Substitutions in a nanobody directed at a helix-hairpin-helix protein

The target is a helix-hairpin-helix DNA-binding motif class 1 domain-containing protein from unclassified Nitrospirota.

Target sequence: MTLFCLMVFSWFLAAPAGAADQAVSAKTKTEKINLNQATAAEISALPGLGEKKAEAIVAYRTQNGPFASAEDLLKVKGIGEKLLEKIKPMITVEVKGADLPKTAK

Starting nanobody sequence: QVQLQESGGGLVQSGGSLRLSCAASRNVLDFALMGWYRQAPGNQRELVASILGDGRLSYVDSVKGRFTISRDIAENTVYLQMNSLNPEDTAVYYCKGILIDGDSLLFYWGKGTQVTVSS

The predicted pose of the binder on its target:
Amino acid sequence: MTLFCLMVFSWFLAAPAGAADQAVSAKTKTEKINLNQATAAEISALPGLGEKKAEAIVAYRTQNGPFASAEDLLKVKGIGEKLLEKIKPMITVEVKGADLPKTAK
Amino acid sequence: QVQLQESGGGLVQSGGSLRLSCAASRNVLDFALMGWYRQAPGNQRELVASILGDGRLSYVDSVKGRFTISRDIAENTVYLQMNSLNPEDTAVYYCKGILIDGDSLLFYWGKGTQVTVSS
Repeated sequence: MTLFCLMVFSWFLAAPAGAADQAVSAKTKTEKINLNQATAAEISALPGLGEKKAEAIVAYRTQNGPFASAEDLLKVKGIGEKLLEKIKPMITVEVKGADLPKTAK
Repeated sequence: QVQLQESGGGLVQSGGSLRLSCAASRNVLDFALMGWYRQAPGNQRELVASILGDGRLSYVDSVKGRFTISRDIAENTVYLQMNSLNPEDTAVYYCKGILIDGDSLLFYWGKGTQVTVSS
């Protein structure tokens, strides 16, 4: 932090301190896990999805094709409505190029 | 604000070793996942190794037995020990963290560190 970045701009620091007027480097990274691209490890980061459930999701899409909707998760063993509602805001099933910076292998 | 800073990349000959470090600006146990991704020129970024909040490890098949992910909670740092490197491991290596914030996932990426393995 150069001393100018915080105090030189005192004329517009009515409330903020330092880098608060910039978008934080990571807050524009609110993202969803793409169930059609994510690895079992990445899916395991979701709350309530342990290793077995994450592997079941990957196995299901391998055998049955990509998920068309989040509700298709109900077809996966061990995924009930309560778990689906908990994770639904955190997942996506987009099939075209996603903004997520990851590849599954 | 969360920041991830990679270090430890460089040029190494085939068969050599490097250790990458990812220093986090907060407790590494707060992340649902921390991991290392890599991107070679012309390729998509791929997961290499990850550590979940509960300590569970995962590796892509091409690095199993050669790479080890670990974390040092006291230093808020995640490591990637890379042994038996070959030219196919040449890539920019990125540290990633995933936090859960209510109903949202927050993804954080480091700036990347170049690893170049010469034949």

All structures and changes in binding reported here are predictions, and none has been measured.

Mutant 1. The binder, numbered sequentially along its chain, receives L52H in CDR2 and D101R in CDR3. L52 rests against target helix residues S44 and A45, while D101 has no lasting contact. With both substitutions, predicted binding improves. H52 lies against target A41 and S44, hydrogen-bonding to the A41 backbone and to S44, and binder L105 reaches target L46. R101 makes no stable contact, so the polar histidine ring is the likelier cause, although it is not tested alone. This mutant becomes the incumbent, the design on which further mutants are built and judged.

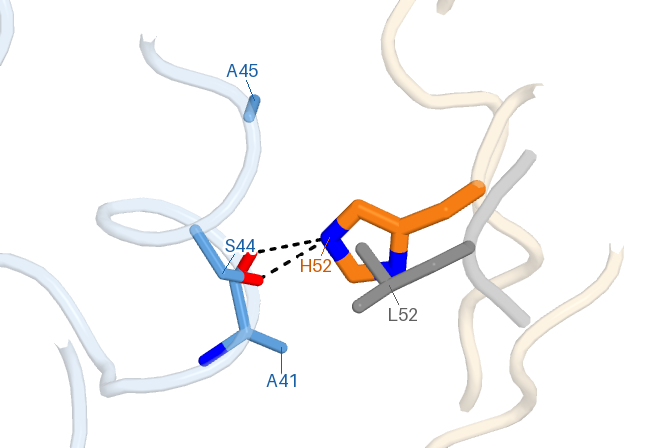
L52H with target A41, S44 and A45, showing the old side chain in gray, the new one in orange and target residues in blue. The close-ups each come from a single predicted structure, whose polar contacts are dashed; the text follows the consensus of the predictions, so the two can differ.

Mutant 2. S58R replaces a CDR2 serine that only grazes target A41. Carrying it, the binder is predicted to bind far worse than the incumbent. R58 meets target A40 and A41 and forms salt bridges with target E51 and E55. However, binder H52 loses its hold on target A41, and framework Y37 no longer packs against target E42. Accommodating the long arginine may cost more in neighboring contacts than the charge pairing returns.

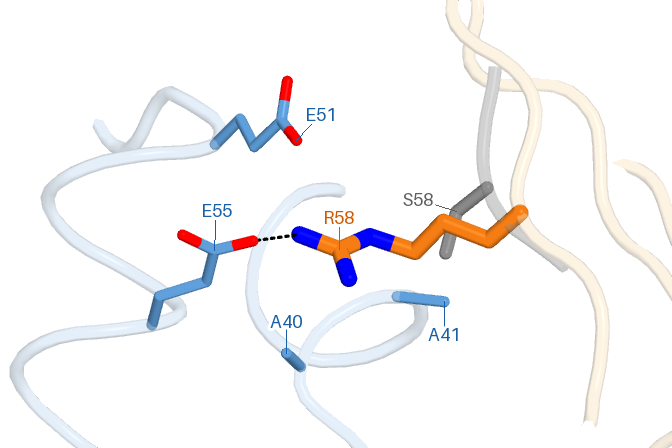
S58R with target A40, A41, E51 and E55.

Mutant 3. M34I changes a CDR1 residue with no persistent target contact, and L106M changes a CDR3 residue lying against target T30. The pair is a predicted gain for binding. I34 likewise makes no stable contact and M106 still meets target T30, so the contacts do not explain the gain or assign it to either substitution. Both are carried forward in the new incumbent.

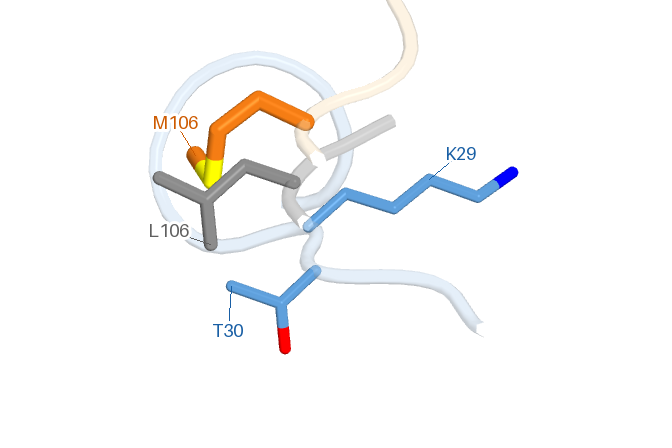
L106M with target K29 and T30.

Mutant 4. R56I in CDR2 is combined with F107K in CDR3. R56 brushes target S44, L49 and E51, and F107 packs against target E31. The computed verdict on binding is that it is greatly worsened. I56 only skims target E51, while K107 stays on target E31 and hydrogen-bonds to the backbone of target K32. Some contacts appear elsewhere, but binder I100 leaves target P47. Losing either the aromatic ring or the positive charge near target E51 could be responsible.

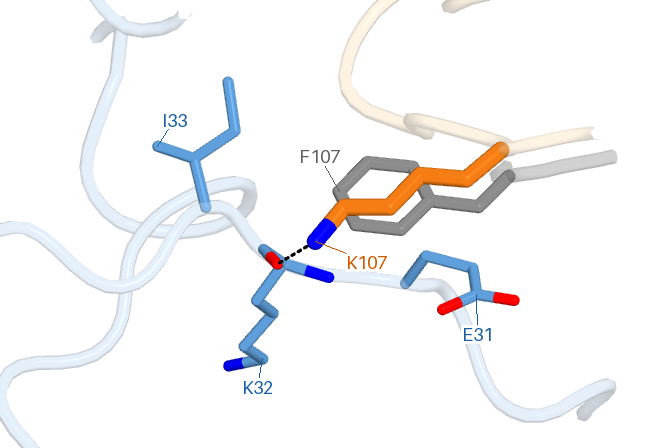
F107K with target E31, K32 and I33.

Mutant 5. L33A shortens a CDR1 leucine seated on target A45, and S58Y enlarges the serine that grazes target A41. The pair can be regarded as a downgrade to predicted binding. A33 scarcely reaches target A45, whereas Y58 settles against target A41. Reduced hydrophobic contact at position 33 is a plausible cause, as is bulk at position 58, where arginine is also unfavorable.

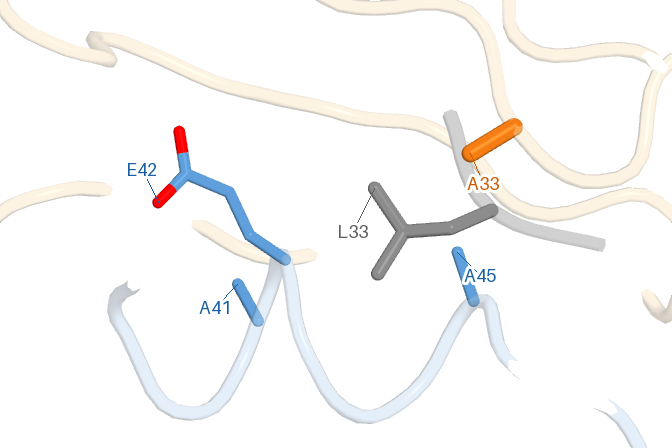
L33A with target A41, E42 and A45.

Mutant 6. L33Q accompanies L105Y in CDR3. L33 sits on target A45, while L105 shares a backbone hydrogen bond with target E31 and nestles among target K32, I33, L46 and M90. With these substitutions, modelled binding weakens sharply. No reliable bound arrangement emerges, so new contacts cannot be assigned. Tyrosine may fit poorly in the largely hydrophobic site that leucine occupies, and polar glutamine may be a poor partner for target A45.

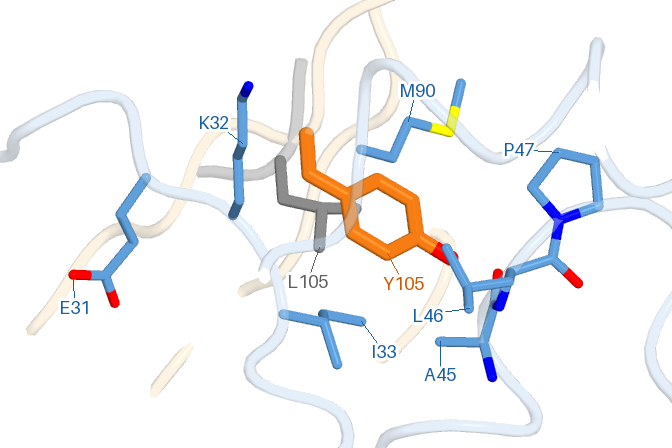
L105Y with target E31, K32, I33, A45, L46, P47 and M90.

Mutant 7. I98P and D103V both fall in CDR3, where I98 lightly touches target A45 and D103 leans on target P89. Carrying them, the binder is expected to bind much worse than the incumbent. Its placement on the target is uncertain. Proline restricts the backbone and removes an amide hydrogen, which could distort CDR3, but a contribution from valine cannot be excluded.

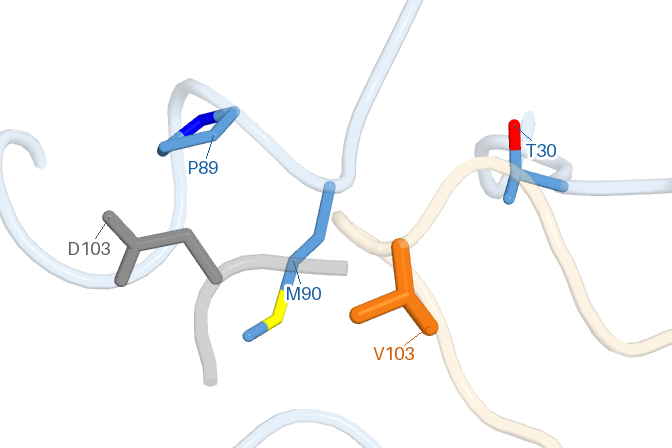
D103V with target T30, P89 and M90, the mutant superposed on the earlier design's pose.

Mutant 8. L33I and F107Y alter the binder residues that lie against target A45 and E31, respectively. Together they are a large predicted loss for binding. The complex cannot be modelled with confidence, leaving no contacts to explain the result. Both changes are chemically conservative, which suggests that at least one site is sensitive to detail, whether branching near the backbone or an added hydroxyl.

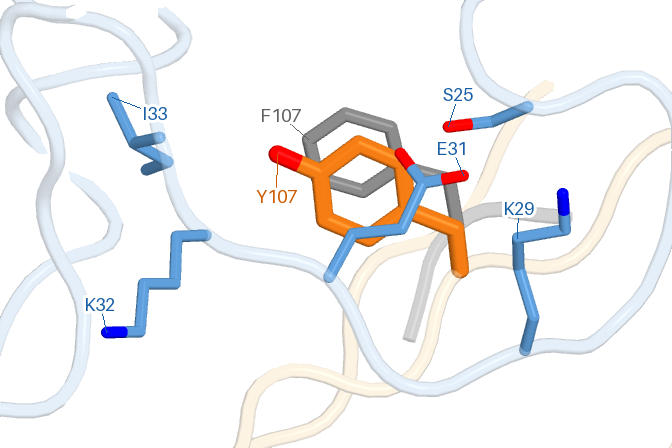
F107Y with target S25, K29, E31, K32 and I33.

Mutant 9. R56F replaces the arginine that brushes target S44, L49 and E51. L105M replaces the leucine that bonds to the backbone of target E31 and contacts target K32, I33, L46 and M90. The predicted verdict is much poorer binding. The binder shifts, with F56 against target E51 and M105 against target I33, A45, L46 and M90. The backbone bond to target E31 disappears, although binder F107 gains one with target K29. Flexible methionine may anchor CDR3 less well than leucine, and the charge lost at position 56 may also matter.

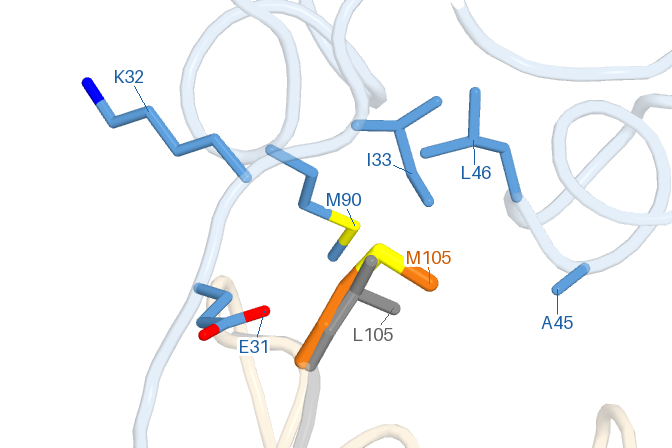
L105M with target E31, K32, I33, A45, L46 and M90.

Mutant 10. I98F replaces the CDR3 isoleucine that makes only glancing contact with target A45. This substitution amounts to an upgrade in predicted binding. F98 packs against target I33, E42 and A45, and binder I100 moves from target P47 to M90. The larger ring probably fills space between the target's loop and helix that isoleucine leaves open. I98F, the sole change here, is retained in the new incumbent.

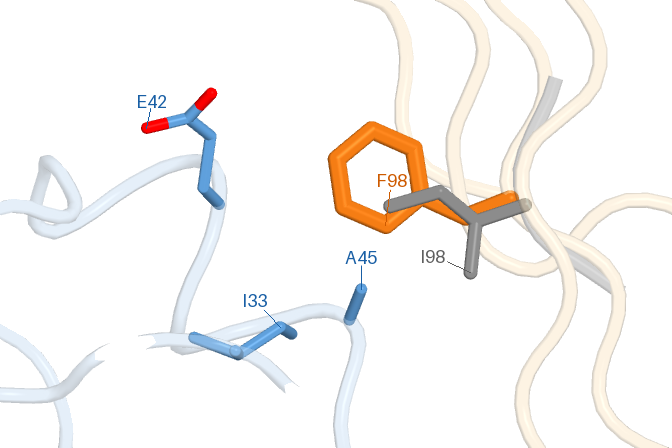
I98F with target I33, E42 and A45.

Mutant 11. A32L enlarges a CDR1 alanine resting on target A45, and F98R replaces the ring that spans target I33, E42 and A45. With this pair, computed binding falls steeply. No dependable pose is found. Arginine would put a charge into a partly hydrophobic site, which nearby target E42 may not offset, and leucine could crowd the target helix. The two effects cannot be separated.

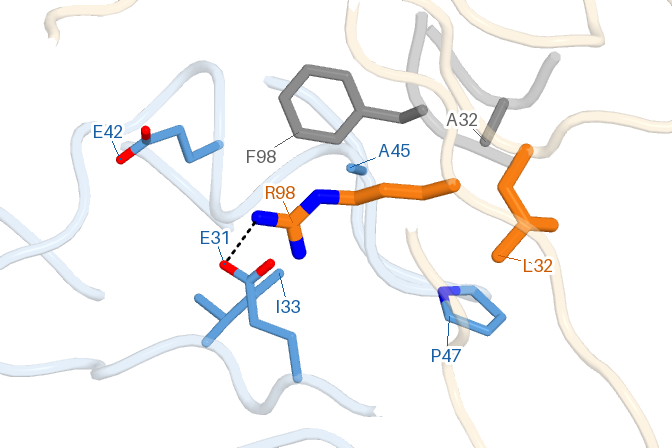
F98R and A32L with target E31, I33, E42, A45 and P47.

Mutant 12. L105N changes the leucine that, in the current incumbent, contacts target E31, K32, I33 and M90 and pairs with the E31 backbone. Carrying this substitution alone, the binder is predicted to bind far more weakly than the incumbent. It no longer adopts a well-defined position on the target. Asparagine resembles leucine in shape but is polar, so hydrophobic packing appears to be an important part of what this position supplies.

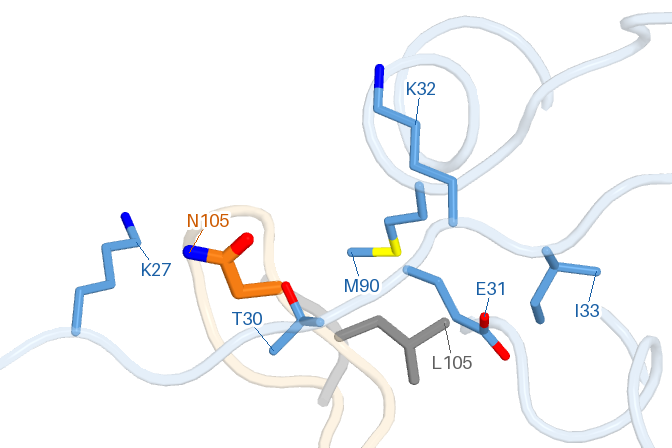
L105N with target K27, T30, E31, K32, I33 and M90.

Mutant 13. H52G removes the histidine that touches target S44 and hydrogen-bonds to its backbone, while I100R replaces a CDR3 isoleucine lying on target M90. The combination is a heavy loss for modelled binding. G52 has no stable contact, and the binder repositions, with R100 bonding to the backbones of target S44 and A45. Binder R56 gains a salt bridge with target E51, but binder F98 and D103 part from target I33 and P89, respectively. The new polar interactions apparently fail to replace the lost packing.

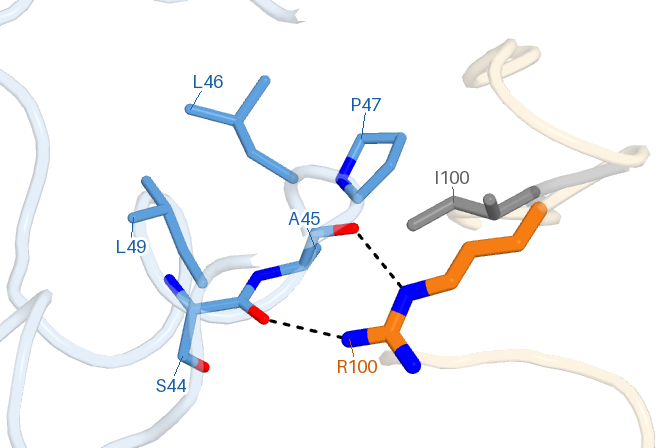
I100R with target S44, A45, L46, P47 and L49, the old binder superposed on the new pose.

Mutant 14. L33M exchanges the leucine on target A45 for an unbranched side chain of similar size. The computed verdict is that binding holds about steady. M33 lies against target E42 instead. Binder H52 trades its bond to the backbone of target S44 for bonds to the S44 side chain and the A41 backbone. Methionine seems to offer equivalent packing along the same helix, and the incumbent keeps L33.

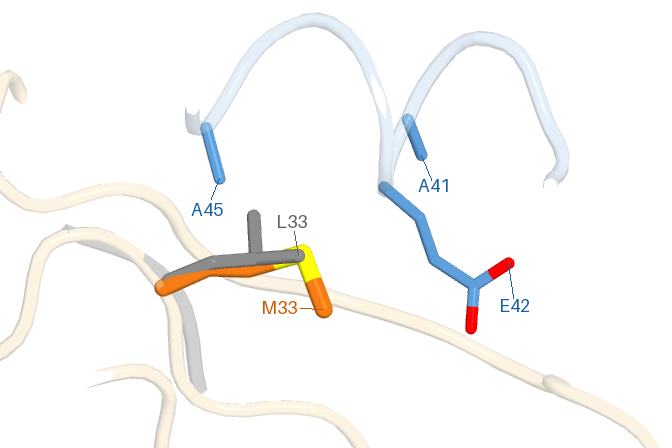
L33M with target A41, E42 and A45.

Mutant 15. S50M lengthens a CDR2 serine that just reaches target A41, and L105I reshapes the leucine set among target E31, K32, I33 and M90. The pair represents a severe downgrade to predicted binding. M50 packs against target A41 and E42. I105 keeps the backbone bond to target E31 and its contacts with target I33 and M90, but no longer packs against E31 or K32. Position 105 may need the shape of leucine as well as its hydrophobicity, although added bulk at position 50 could also be at fault.

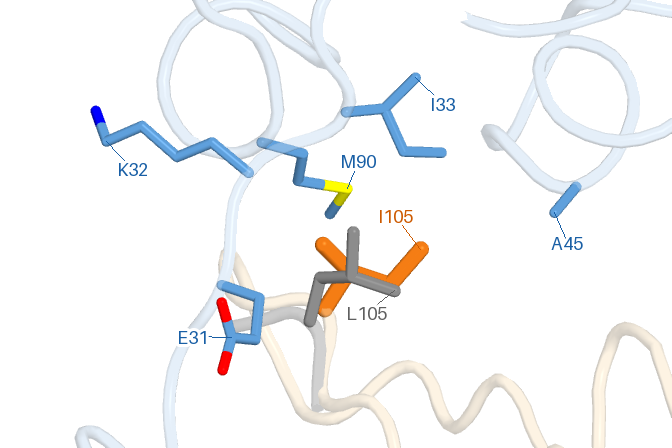
L105I with target E31, K32, I33, A45 and M90.

Mutant 16. L33F enlarges the leucine on target A45, and F107Q replaces the ring that now lies against target E31 and I33. With both, predicted binding weakens. In a shifted pose, F33 covers target A41, E42 and A45, and Q107 hydrogen-bonds to the backbones of target T30 and K32. Binder A32 loses target A45, and binder L105 loses its backbone bond to target E31. Either substitution might displace CDR3 from its preferred alignment along the target loop.

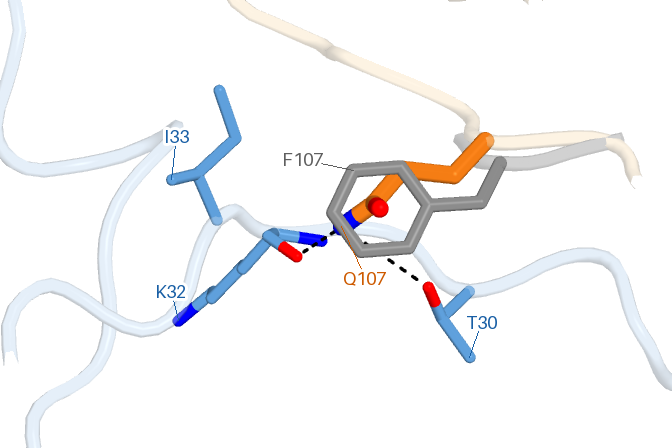
F107Q with target T30, K32 and I33, the old binder superposed on the new pose.

Mutant 17. F98I restores the starting residue where phenylalanine contacts target I33, E42 and A45, and D103T changes the aspartate beside target P89. Carrying the two, the binder is expected to bind worse than the incumbent. T103 still meets target P89, but I98 only grazes target A45. Binder I100 and L105 also lose their packing against target M90 and E31, respectively. Given mutant 10, removal of the ring is the likelier cause.

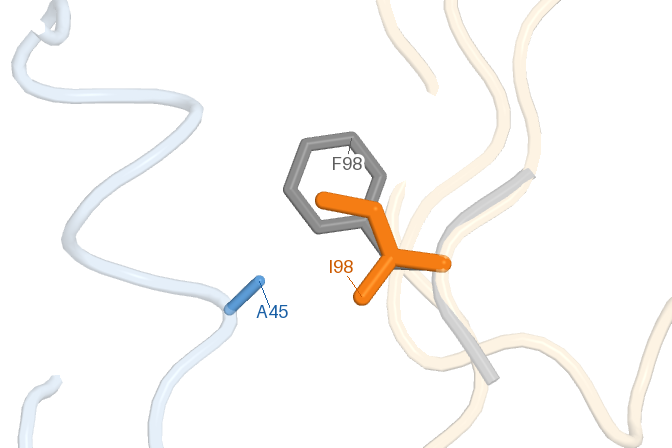
F98I with target A45, the old binder superposed on the new pose.

The best design overall is mutant 10, which carries M34I, L52H, I98F, D101R and L106M. It is predicted to bind far better than the starting nanobody, and its interface is modelled with confidence.

Final sequence: QVQLQESGGGLVQSGGSLRLSCAASRNVLDFALIGWYRQAPGNQRELVASIHGDGRLSYVDSVKGRFTISRDIAENTVYLQMNSLNPEDTAVYYCKGFLIRGDSLMFYWGKGTQVTVSS

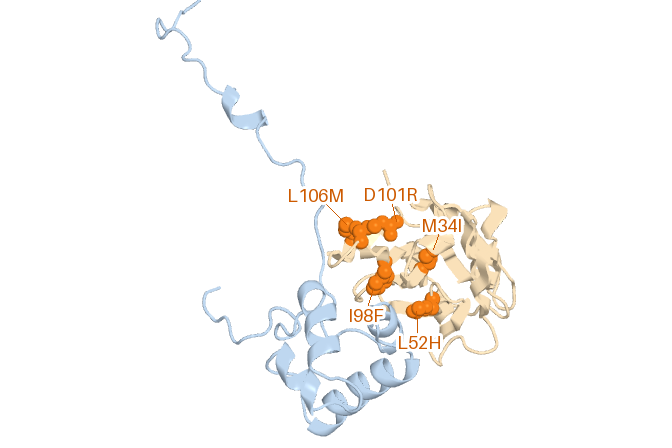
The whole final complex, with the target in pale blue, the binder in pale orange and side chains that differ from the start as orange spheres.

The predictions favor a binder that covers the target helix at A41 to A45 while laying CDR3 along the target loop at E31 to I33 and against target P89 and M90. The clearest preferences, each supported by a lone substitution, are for an aromatic ring at binder position 98, bridging loop and helix, and for leucine at 105, combining hydrophobic packing with a backbone bond to target E31. Evidence from paired substitutions also favors a hydrogen-bonding histidine at 52, beside target S44, and phenylalanine at 107, against the loop. Position 33 accepts a medium hydrophobic side chain, either leucine or methionine. Binder A32, I100, D103 and M106 add further packing, and framework Y37 and L47 engage target E42 and T39, respectively.

The predictions disfavor arginine at binder position 58 and asparagine at 105. Less certainly, because the substitutions come in pairs, they disfavor tyrosine, methionine or isoleucine at 105, proline or arginine at 98, bulky residues at 32 and 50, arginine at 100, and hydrophobic replacements for R56. On this target, added salt bridges and hydrogen bonds do not improve predicted binding when they come at the expense of the established packing.